Mutations in a minibinder against an Rrf2 family transcriptional regulator

The target is a bacterial transcriptional regulator of the Rrf2 family. The sequence used here, which may be one domain of the protein, is: MLKISSSGEYALLLVKHLIHNPGTHTINAISEKLGIKEPFLRKTANKLEKTGIIISHKGRYGGVELVKKDISVYDILSAVGEDLSIAVCSHGTCSSSETCGITPTIANIQRGFDTILKITRL

The starting design is a 67-residue minibinder with three helices: EISIFFLIFKLLSDDYSREELEDFRDNRKDAFREFLRDGDGDGDDREEFREIIEEMDEAFDEFLRRA

Predicted structure:
């Protein structure tokens, strides 16, 4: 329910690494440091670039660089499409109840959870 | 799969002391409680609220055990 996907985990690890290591770093170097295979890091970096969190530099001294240093956990996870829904489908399929996760109380709890992530900075 | 809160505490531990992380946990729990006012409790709705509160505590305890 409150578990993070590999994509979300890699996004947080990548951004945290760039916060602590300013400037441009190759995916290869970051992969070695974090122990995450390059294809997964490239996929994560592409998503973060599309949303403006990092930029890619081409060429001999290229790599990725953090652009937005003041960034919340919410922003990072949203950028990689992490599903942050707290609603639970108890009927075996999500289509078995169209009201699953949309009650006023559940919606308020979801907003509270989102707020916790929005106020949390790496 | 790991808890989102466990990962948050682990990452923040690079920059913050144990006491500061306890304050982060308590601050988030308080903000969450304040954000959601109590209604006439329904076990299902209150269960999701309780699970988030408990997850923050459980994730922090797990972080401390591995520290």
């Amino acid at each position: 329910m409150l578990k993070i996907s590999s994509s979300g985990e890699y996004a947080l690890l990548l951004v945290k690494h760039l916060i602590h290591n300013p400037g441009t770093h190759t995916i290869n170097a970051i992969s070695e440091k974090l122990g995450i295979k390059e294809p997964f890091l490239r996929k994560t970096a592409n998503k973060l670039e599309k949303t403006g969190i990092i930029i890619s530099h081409k060429g001999r001294y290229g790599g990725v660089e953090l652009v937005k240093k003041d960034i919340s956990v919410y922003d990072i996870l949203s950028a990689v499409g992490e599903d942050l829904s707290i609603a639970v489908c108890s009927h075996g399929t999500c289509s078995s109840s169209e009201t699953c996760g949309i009650t006023p109380t559940i919606a308020n709890i979801q907003r509270g959870f989102d707020t916790i992530l929005k106020i949390t900075r790496l | 799969e790991i808890s989102i809160f466990f990962l948050i505490f682990k990452l923040l531990s690079d920059d913050y002391s144990r006491e500061e992380l306890e304050d982060f946990r308590d601050n988030r729990k308080d903000a969450f409680r304040e954000f959601l006012r109590d209604g006439d409790g329904d076990g299902d709705d209150r269960e999701e609220f309780r699970e988030i509160i408990e997850e923050m505590d459980e994730a922090f305890d797990e972080f401390l055990r591995r520290a």

The site on the target takes in its N-terminal segment (M1 to S5), a helical stretch from E9 to H20, the nonpolar residues V73, L84 and I86, and the C-terminal region from T103 to L122. Binder helix 1 reaches both ends of the target chain, helix 2 lies against its C-terminal helix, and helix 3 meets that helix, the N-terminus and I86.

All structures described here, and all gains, losses and neutral effects, are computed rather than measured. Each variant carries one mutation in the binder and is compared with the parent, the best design up to that point.

E55S, in helix 3, has a neutral predicted effect. The glutamate rests against target L2, and serine keeps that contact despite being shorter and uncharged. A leucine offers no partner for a carboxylate, which may be why the charge is dispensable. The parent keeps E55.

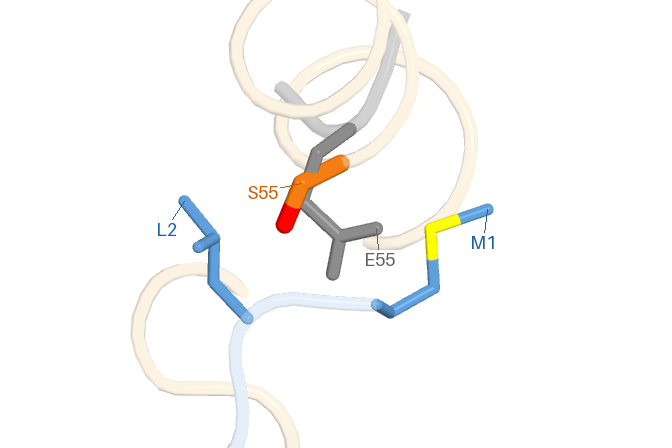
E55S beside target M1 and L2, with the old side chain in gray, the new one in orange and target residues in blue. Dashes in these pictures mark polar contacts in a single prediction; the discussion ignores those that don't recur across predictions.

I2V, in the loop before helix 1, is expected to make little difference. Binder I2 forms a main-chain hydrogen bond with target I4 and also packs against that residue. Valine loses the packing but keeps the hydrogen bond, suggesting that the side-chain contact adds little. The parent is unchanged.

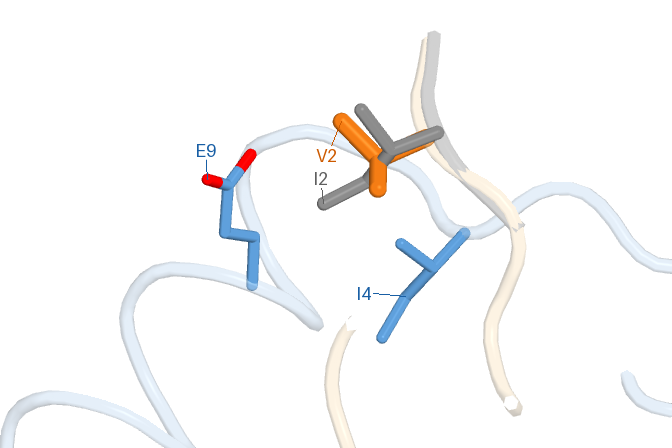
I2V, shown with target I4 and E9.

I2S is expected to help. Serine also keeps the main-chain bond to target I4 and gives up the packing. Elsewhere, binder F5 gains contact with target L2, F32 with target F113 and F35 with target T115, while binder L36 and E48 lose contact with target I109. Closer seating of the phenylalanines may contribute, but the contacts at position 2 do not explain why serine differs from valine. This variant becomes the parent.

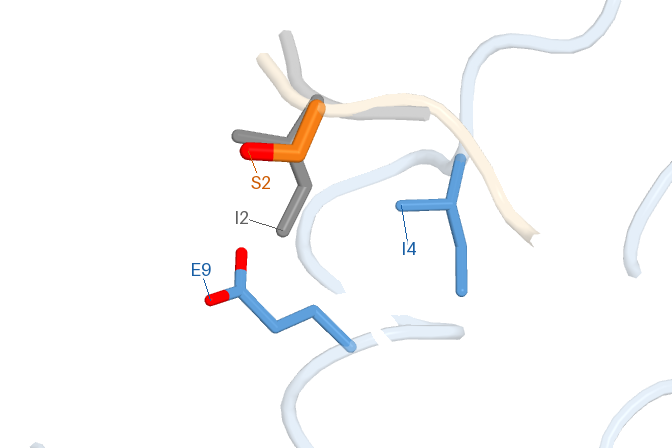
I2S, shown with target I4 and E9.

For D45L, in helix 3, the predicted effect is negative. In the parent, the aspartate lies against target T105 and I106, whereas leucine makes no lasting contact with the target. A short polar side chain may suit the surface near the threonine, or help shape this part of the binder. D45 is retained.

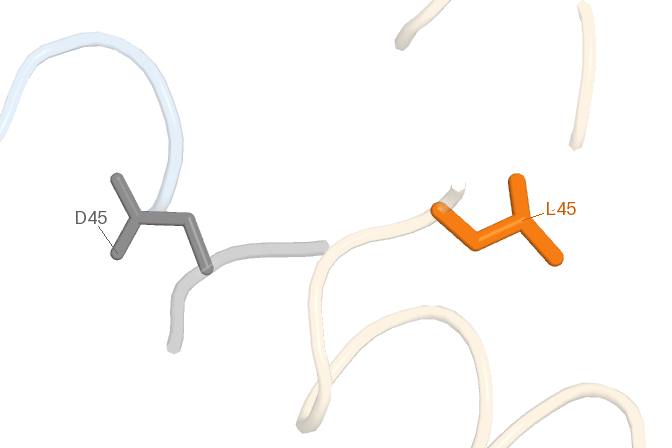
D45L, with the old binder laid onto the new pose and no target residue close enough to be drawn.

I4A, in helix 1, is expected to hurt considerably. Binder I4 makes a main-chain hydrogen bond with target L2 and packs against target L2 and I4. Alanine preserves the bond and still touches target I4, but no longer packs on L2. Binder F5 also loses target I116, and binder I8 loses target V73 and T120, and a new salt bridge from binder D14 to target K16 does not compensate. The isoleucine probably fills a hydrophobic recess and helps seat the whole helix, so it stays.

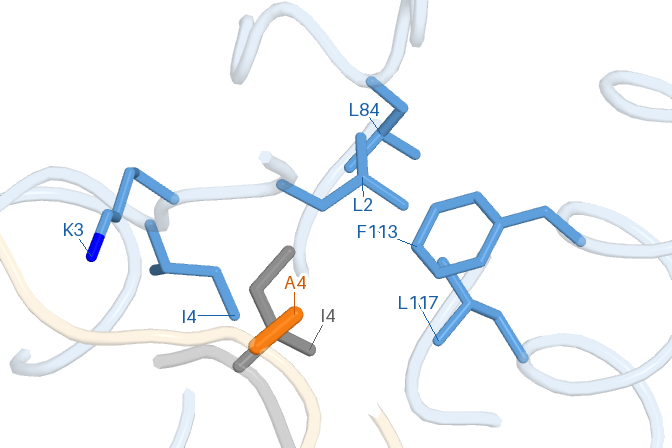
I4A among target L2, I4, L84, F113 and L117.

The predicted effect of E48Q, in helix 3, is neutral. The glutamate only grazes target I86 and I106. Glutamine packs against I86 and hydrogen bonds to its backbone, and binder F35 gains a backbone hydrogen bond to target N108. These additions bring no clear benefit, perhaps because polar groups must give up bonds to water to form them. The mutation is not carried forward.

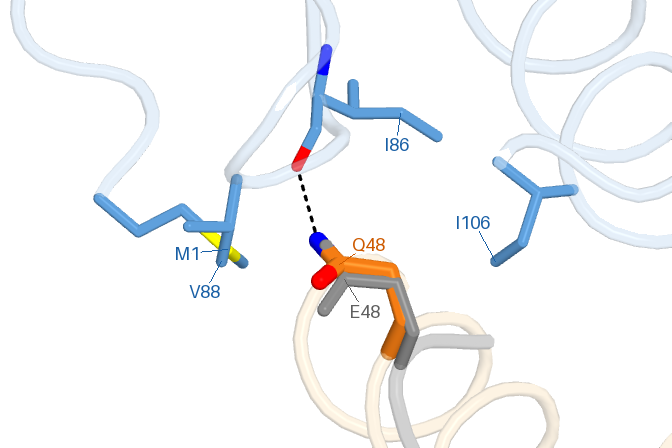
E48Q near target M1, I86, V88 and I106.

I4Q has a strongly negative predicted effect. The isoleucine sits against target L2 and I4, but with glutamine the complex cannot be modelled with confidence, so the new contacts are unknown. An amide is likely to be a poor match for such nonpolar surroundings. Together with I4A, this suggests that the position needs both bulk and hydrophobicity, and binder I4 is kept.

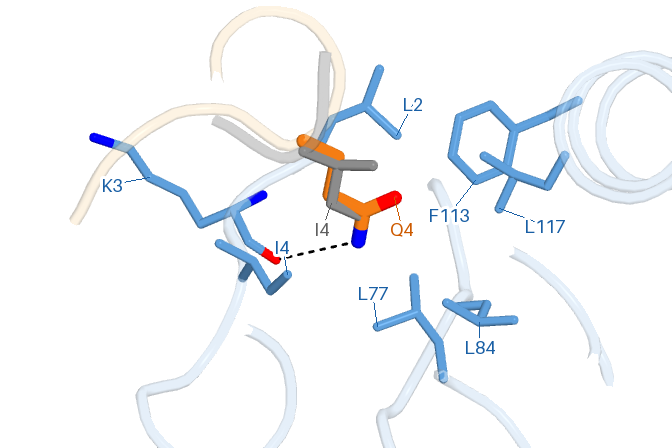
I4Q, shown with target L2, I4, L77, L84, F113 and L117.

F5V, in helix 1, is expected to hurt substantially. The phenylalanine contacts target L2, F113 and I116, bridging the two ends of the target chain, and valine holds none of them steadily. Binder F32 and F35 also lose target F113 and T115, respectively. Valine is hydrophobic but apparently too short to span this space. The parent keeps F5.

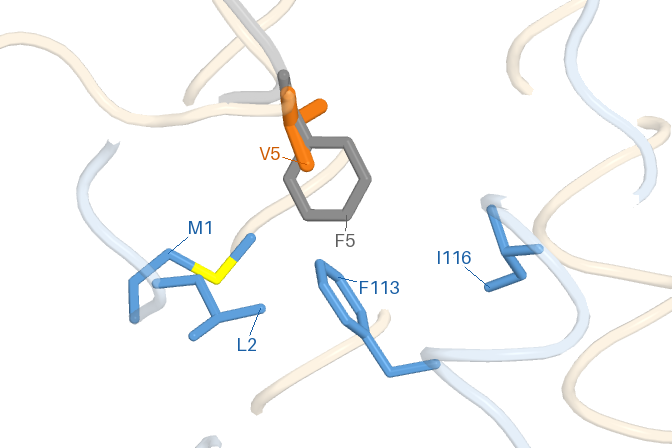
F5V, shown with target M1, L2, F113 and I116.

I8L, one turn further along helix 1, is expected to hurt. Isoleucine touches target V73 and T120, while leucine reaches only V73. Contacts also shift in the other helices, with binder F32 losing target F113 and binder D45 losing target T105. Because the two residues have the same size and similar hydrophobicity, the cost probably comes from where the side chain branches. I8 is retained.

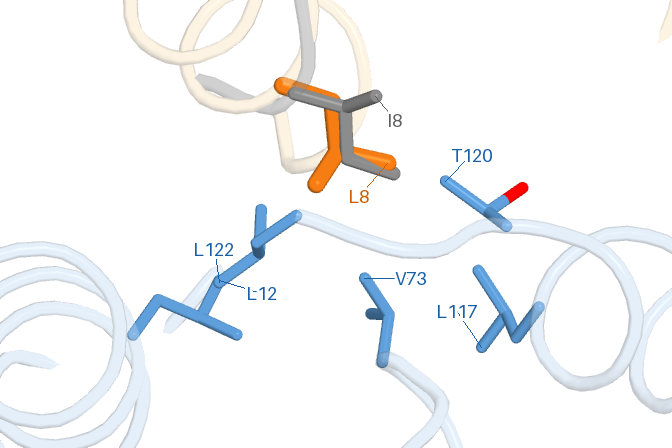
I8L among target L12, V73, L117, T120 and L122.

With F5T, the predicted effect is negative and large. Like valine, threonine fails to maintain the ring's contacts with target L2, F113 and I116, and binder F32 and F35 again lose target F113 and T115. That a polar and a nonpolar residue of similar shape both fare poorly points to the missing ring as the likely cause. The parent is unchanged.

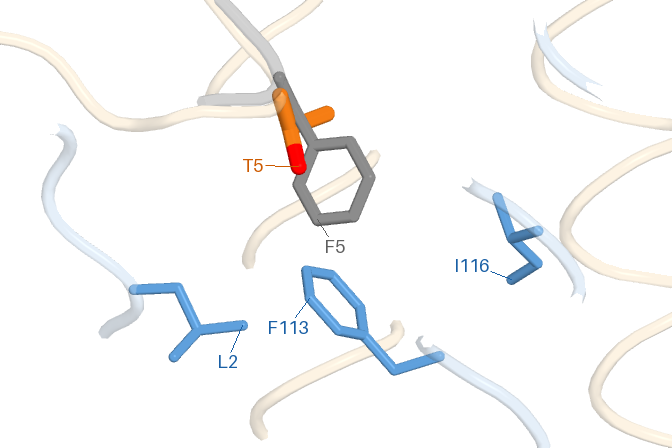
F5T, shown with target L2, F113 and I116.

D15N, in helix 1, has a negative predicted effect. The aspartate forms a salt bridge with target K16 and a hydrogen bond with target H20. Asparagine keeps the bond to the histidine but, having no charge, loses the salt bridge. The backbone hydrogen bond between binder L11 and target K16 disappears as well. Since the two side chains are nearly the same shape, the charge appears to be what matters, and D15 stays.

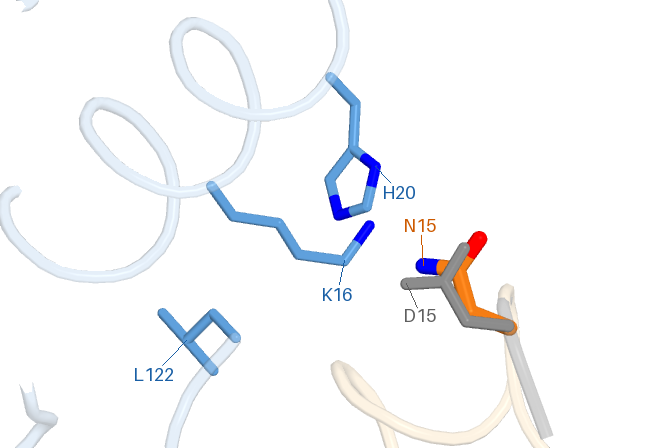
D15N, shown with target K16, H20 and L122.

E48L is expected to help. Where the glutamate only brushes target I86 and I106, leucine packs against I86, with no contacts gained or lost elsewhere. Glutamine also reached I86 without a clear benefit, so the gain probably comes from covering this nonpolar surface with a fully nonpolar side chain. This variant, carrying both I2S and E48L, becomes the parent.

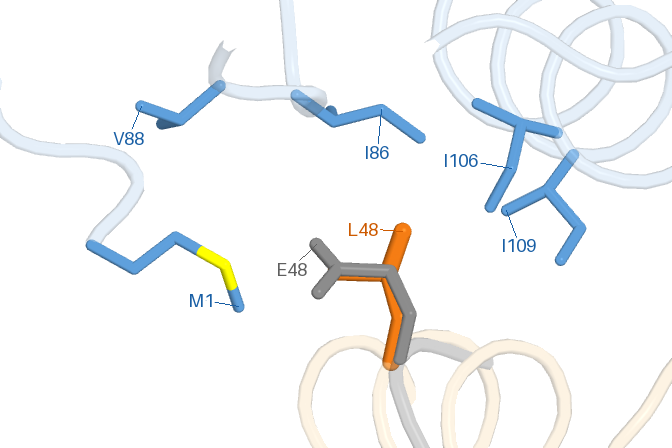
E48L near target M1, I86, V88, I106 and I109.

F32Y, in helix 2, is expected to hurt markedly. The phenylalanine lies along the target's C-terminal helix, against I109, G112, F113 and I116, with the glycine leaving room for a ring. Tyrosine loses I109 and keeps the others. Its added hydroxyl may crowd this surface or become buried without a hydrogen-bonding partner. F32 is retained.

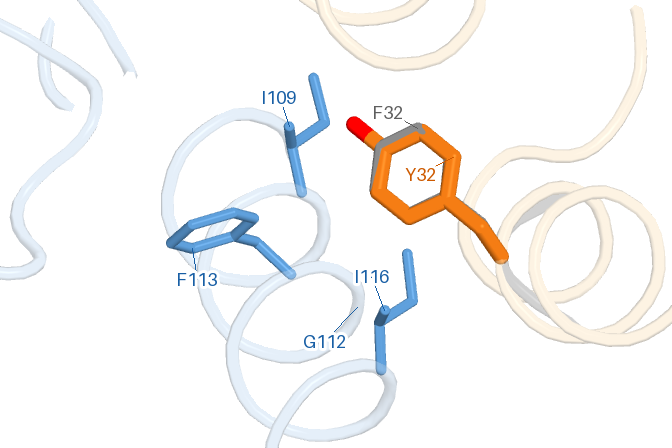
F32Y against target I109, G112, F113 and I116.

E54R, in helix 3, is expected neither to help nor to hurt. Neither glutamate nor arginine stays in contact with the target, which is consistent with an outward-facing position that tolerates a reversal of charge. The parent keeps E54.

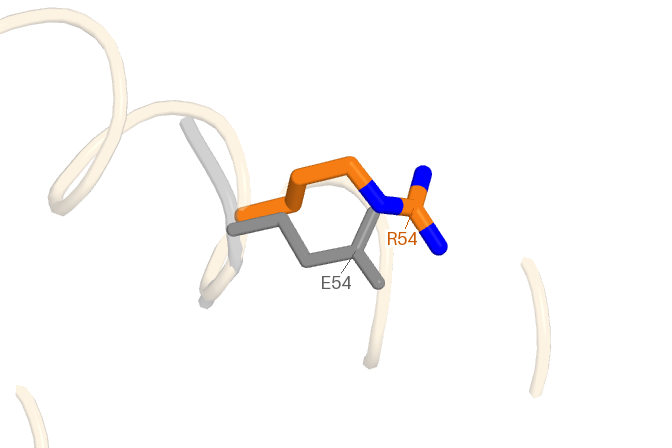
E54R, with no target residue close enough to be drawn.

D44G, also in helix 3, has a neutral predicted effect. This position makes no persistent contact with the target before or after mutation, unlike the adjacent binder D45. Glycine generally destabilizes helices, but no such cost is apparent here. The mutation is not adopted.

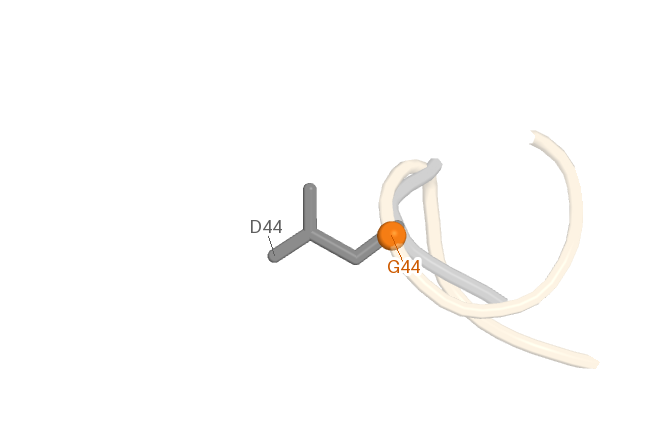
D44G, with no target residue near enough to be shown.

For S2V, the predicted effect is neutral. Serine and valine both make the main-chain hydrogen bond with target I4, and no other contact changes. Valine was level with isoleucine in the starting design and is level with serine here, so the earlier gain from I2S cannot be read as a simple preference for polarity. S2 stays.

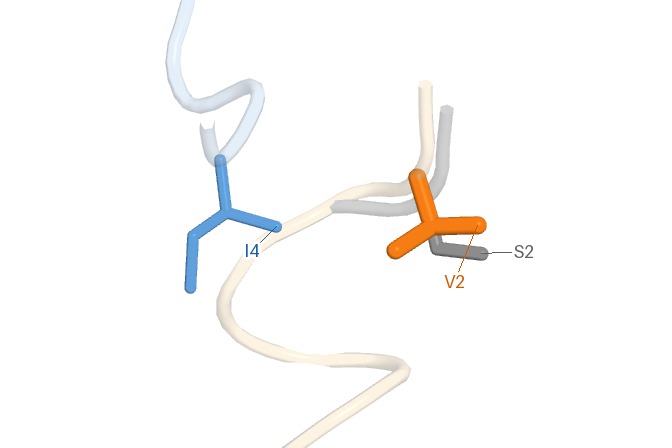
S2V beside target I4.

S2D is expected to have no appreciable effect. Aspartate preserves the same bond to target I4 and adds no contact through its charge. Every residue tried at binder position 2 keeps this bond, as befits an interaction made by the backbone. The parent is unchanged.

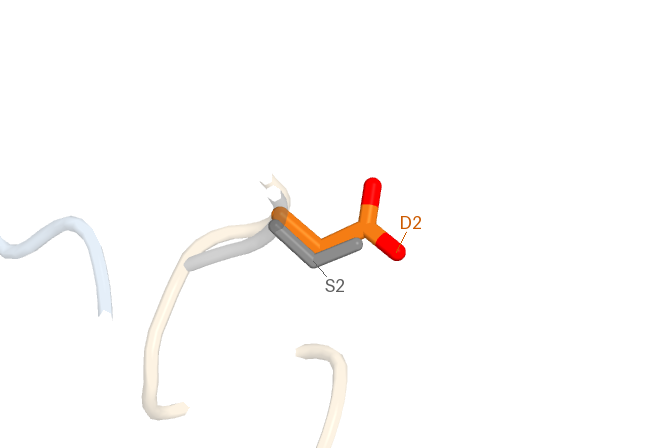
S2D, with no target residue close enough to be drawn.

F5V, now made in the parent that carries L48, is expected to hurt, though less than it did before. Valine loses target F113 and I116 and makes only glancing contact with target L2. A new backbone hydrogen bond between binder E1 and target K3 does not make up for the loss. The ring is thus favored in both backgrounds, and F5 is kept.

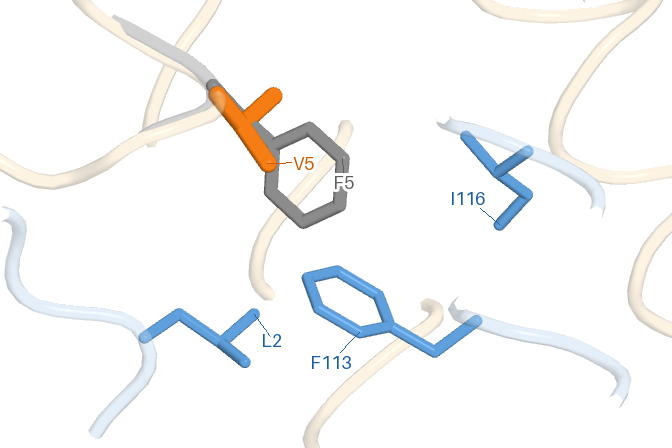
F5V in the parent carrying L48, shown with target L2, F113 and I116.

S3G, in the loop before helix 1, has a neutral predicted effect. Serine lightly touches target L2, K3 and I4, and glycine only L2 and K3, while binder I4 gains contact with target F113. The serine side chain seems to contribute little, and the mutation is not carried forward.

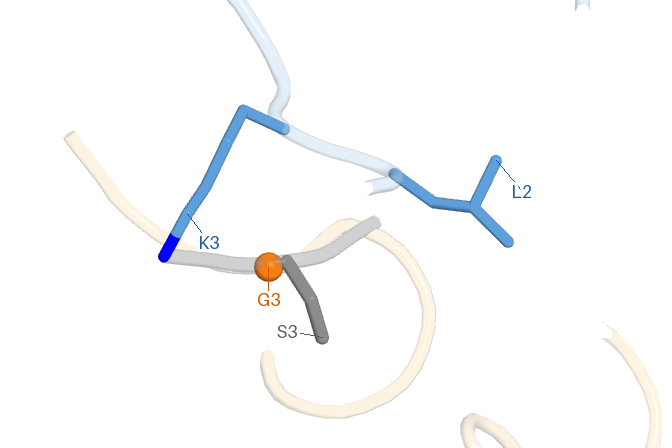
S3G beside target L2 and K3.

The best design overall carries I2S and E48L. It is predicted to be much better than the starting design, and its interface is modelled with confidence. Its sequence is: ESSIFFLIFKLLSDDYSREELEDFRDNRKDAFREFLRDGDGDGDDRELFREIIEEMDEAFDEFLRRA

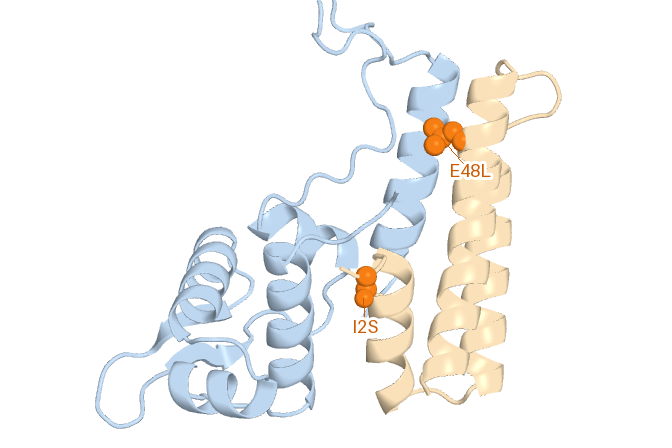
The whole final complex, with the target in pale blue, the binder in pale orange and the side chains that differ from the start as orange spheres.

For this target, the predictions favor a closely fitted hydrophobic core. Binder position 4 prefers a bulky nonpolar residue such as isoleucine against target L2 and I4, and position 5 a phenylalanine spanning target L2, F113 and I116. Position 8 prefers isoleucine between target V73 and T120, position 32 phenylalanine over target G112 and its neighbors, and position 48 leucine on target I86. Around this core, aspartate is favored at position 15, opposite target K16 and H20, and at position 45, beside target T105 and I106. Binder positions 2 and 4 also pair with the target's N-terminal segment through main-chain hydrogen bonds. Serine serves well at position 2, although valine and aspartate are comparable, and positions 3, 44, 54 and 55 tolerate the mutations tried.

The predictions weigh most heavily against shrinking the side chains at binder positions 4 and 5, placing a polar group at position 4, or adding a hydroxyl to F32. They also disfavor changing the branching of I8, neutralizing D15 and replacing D45 with leucine.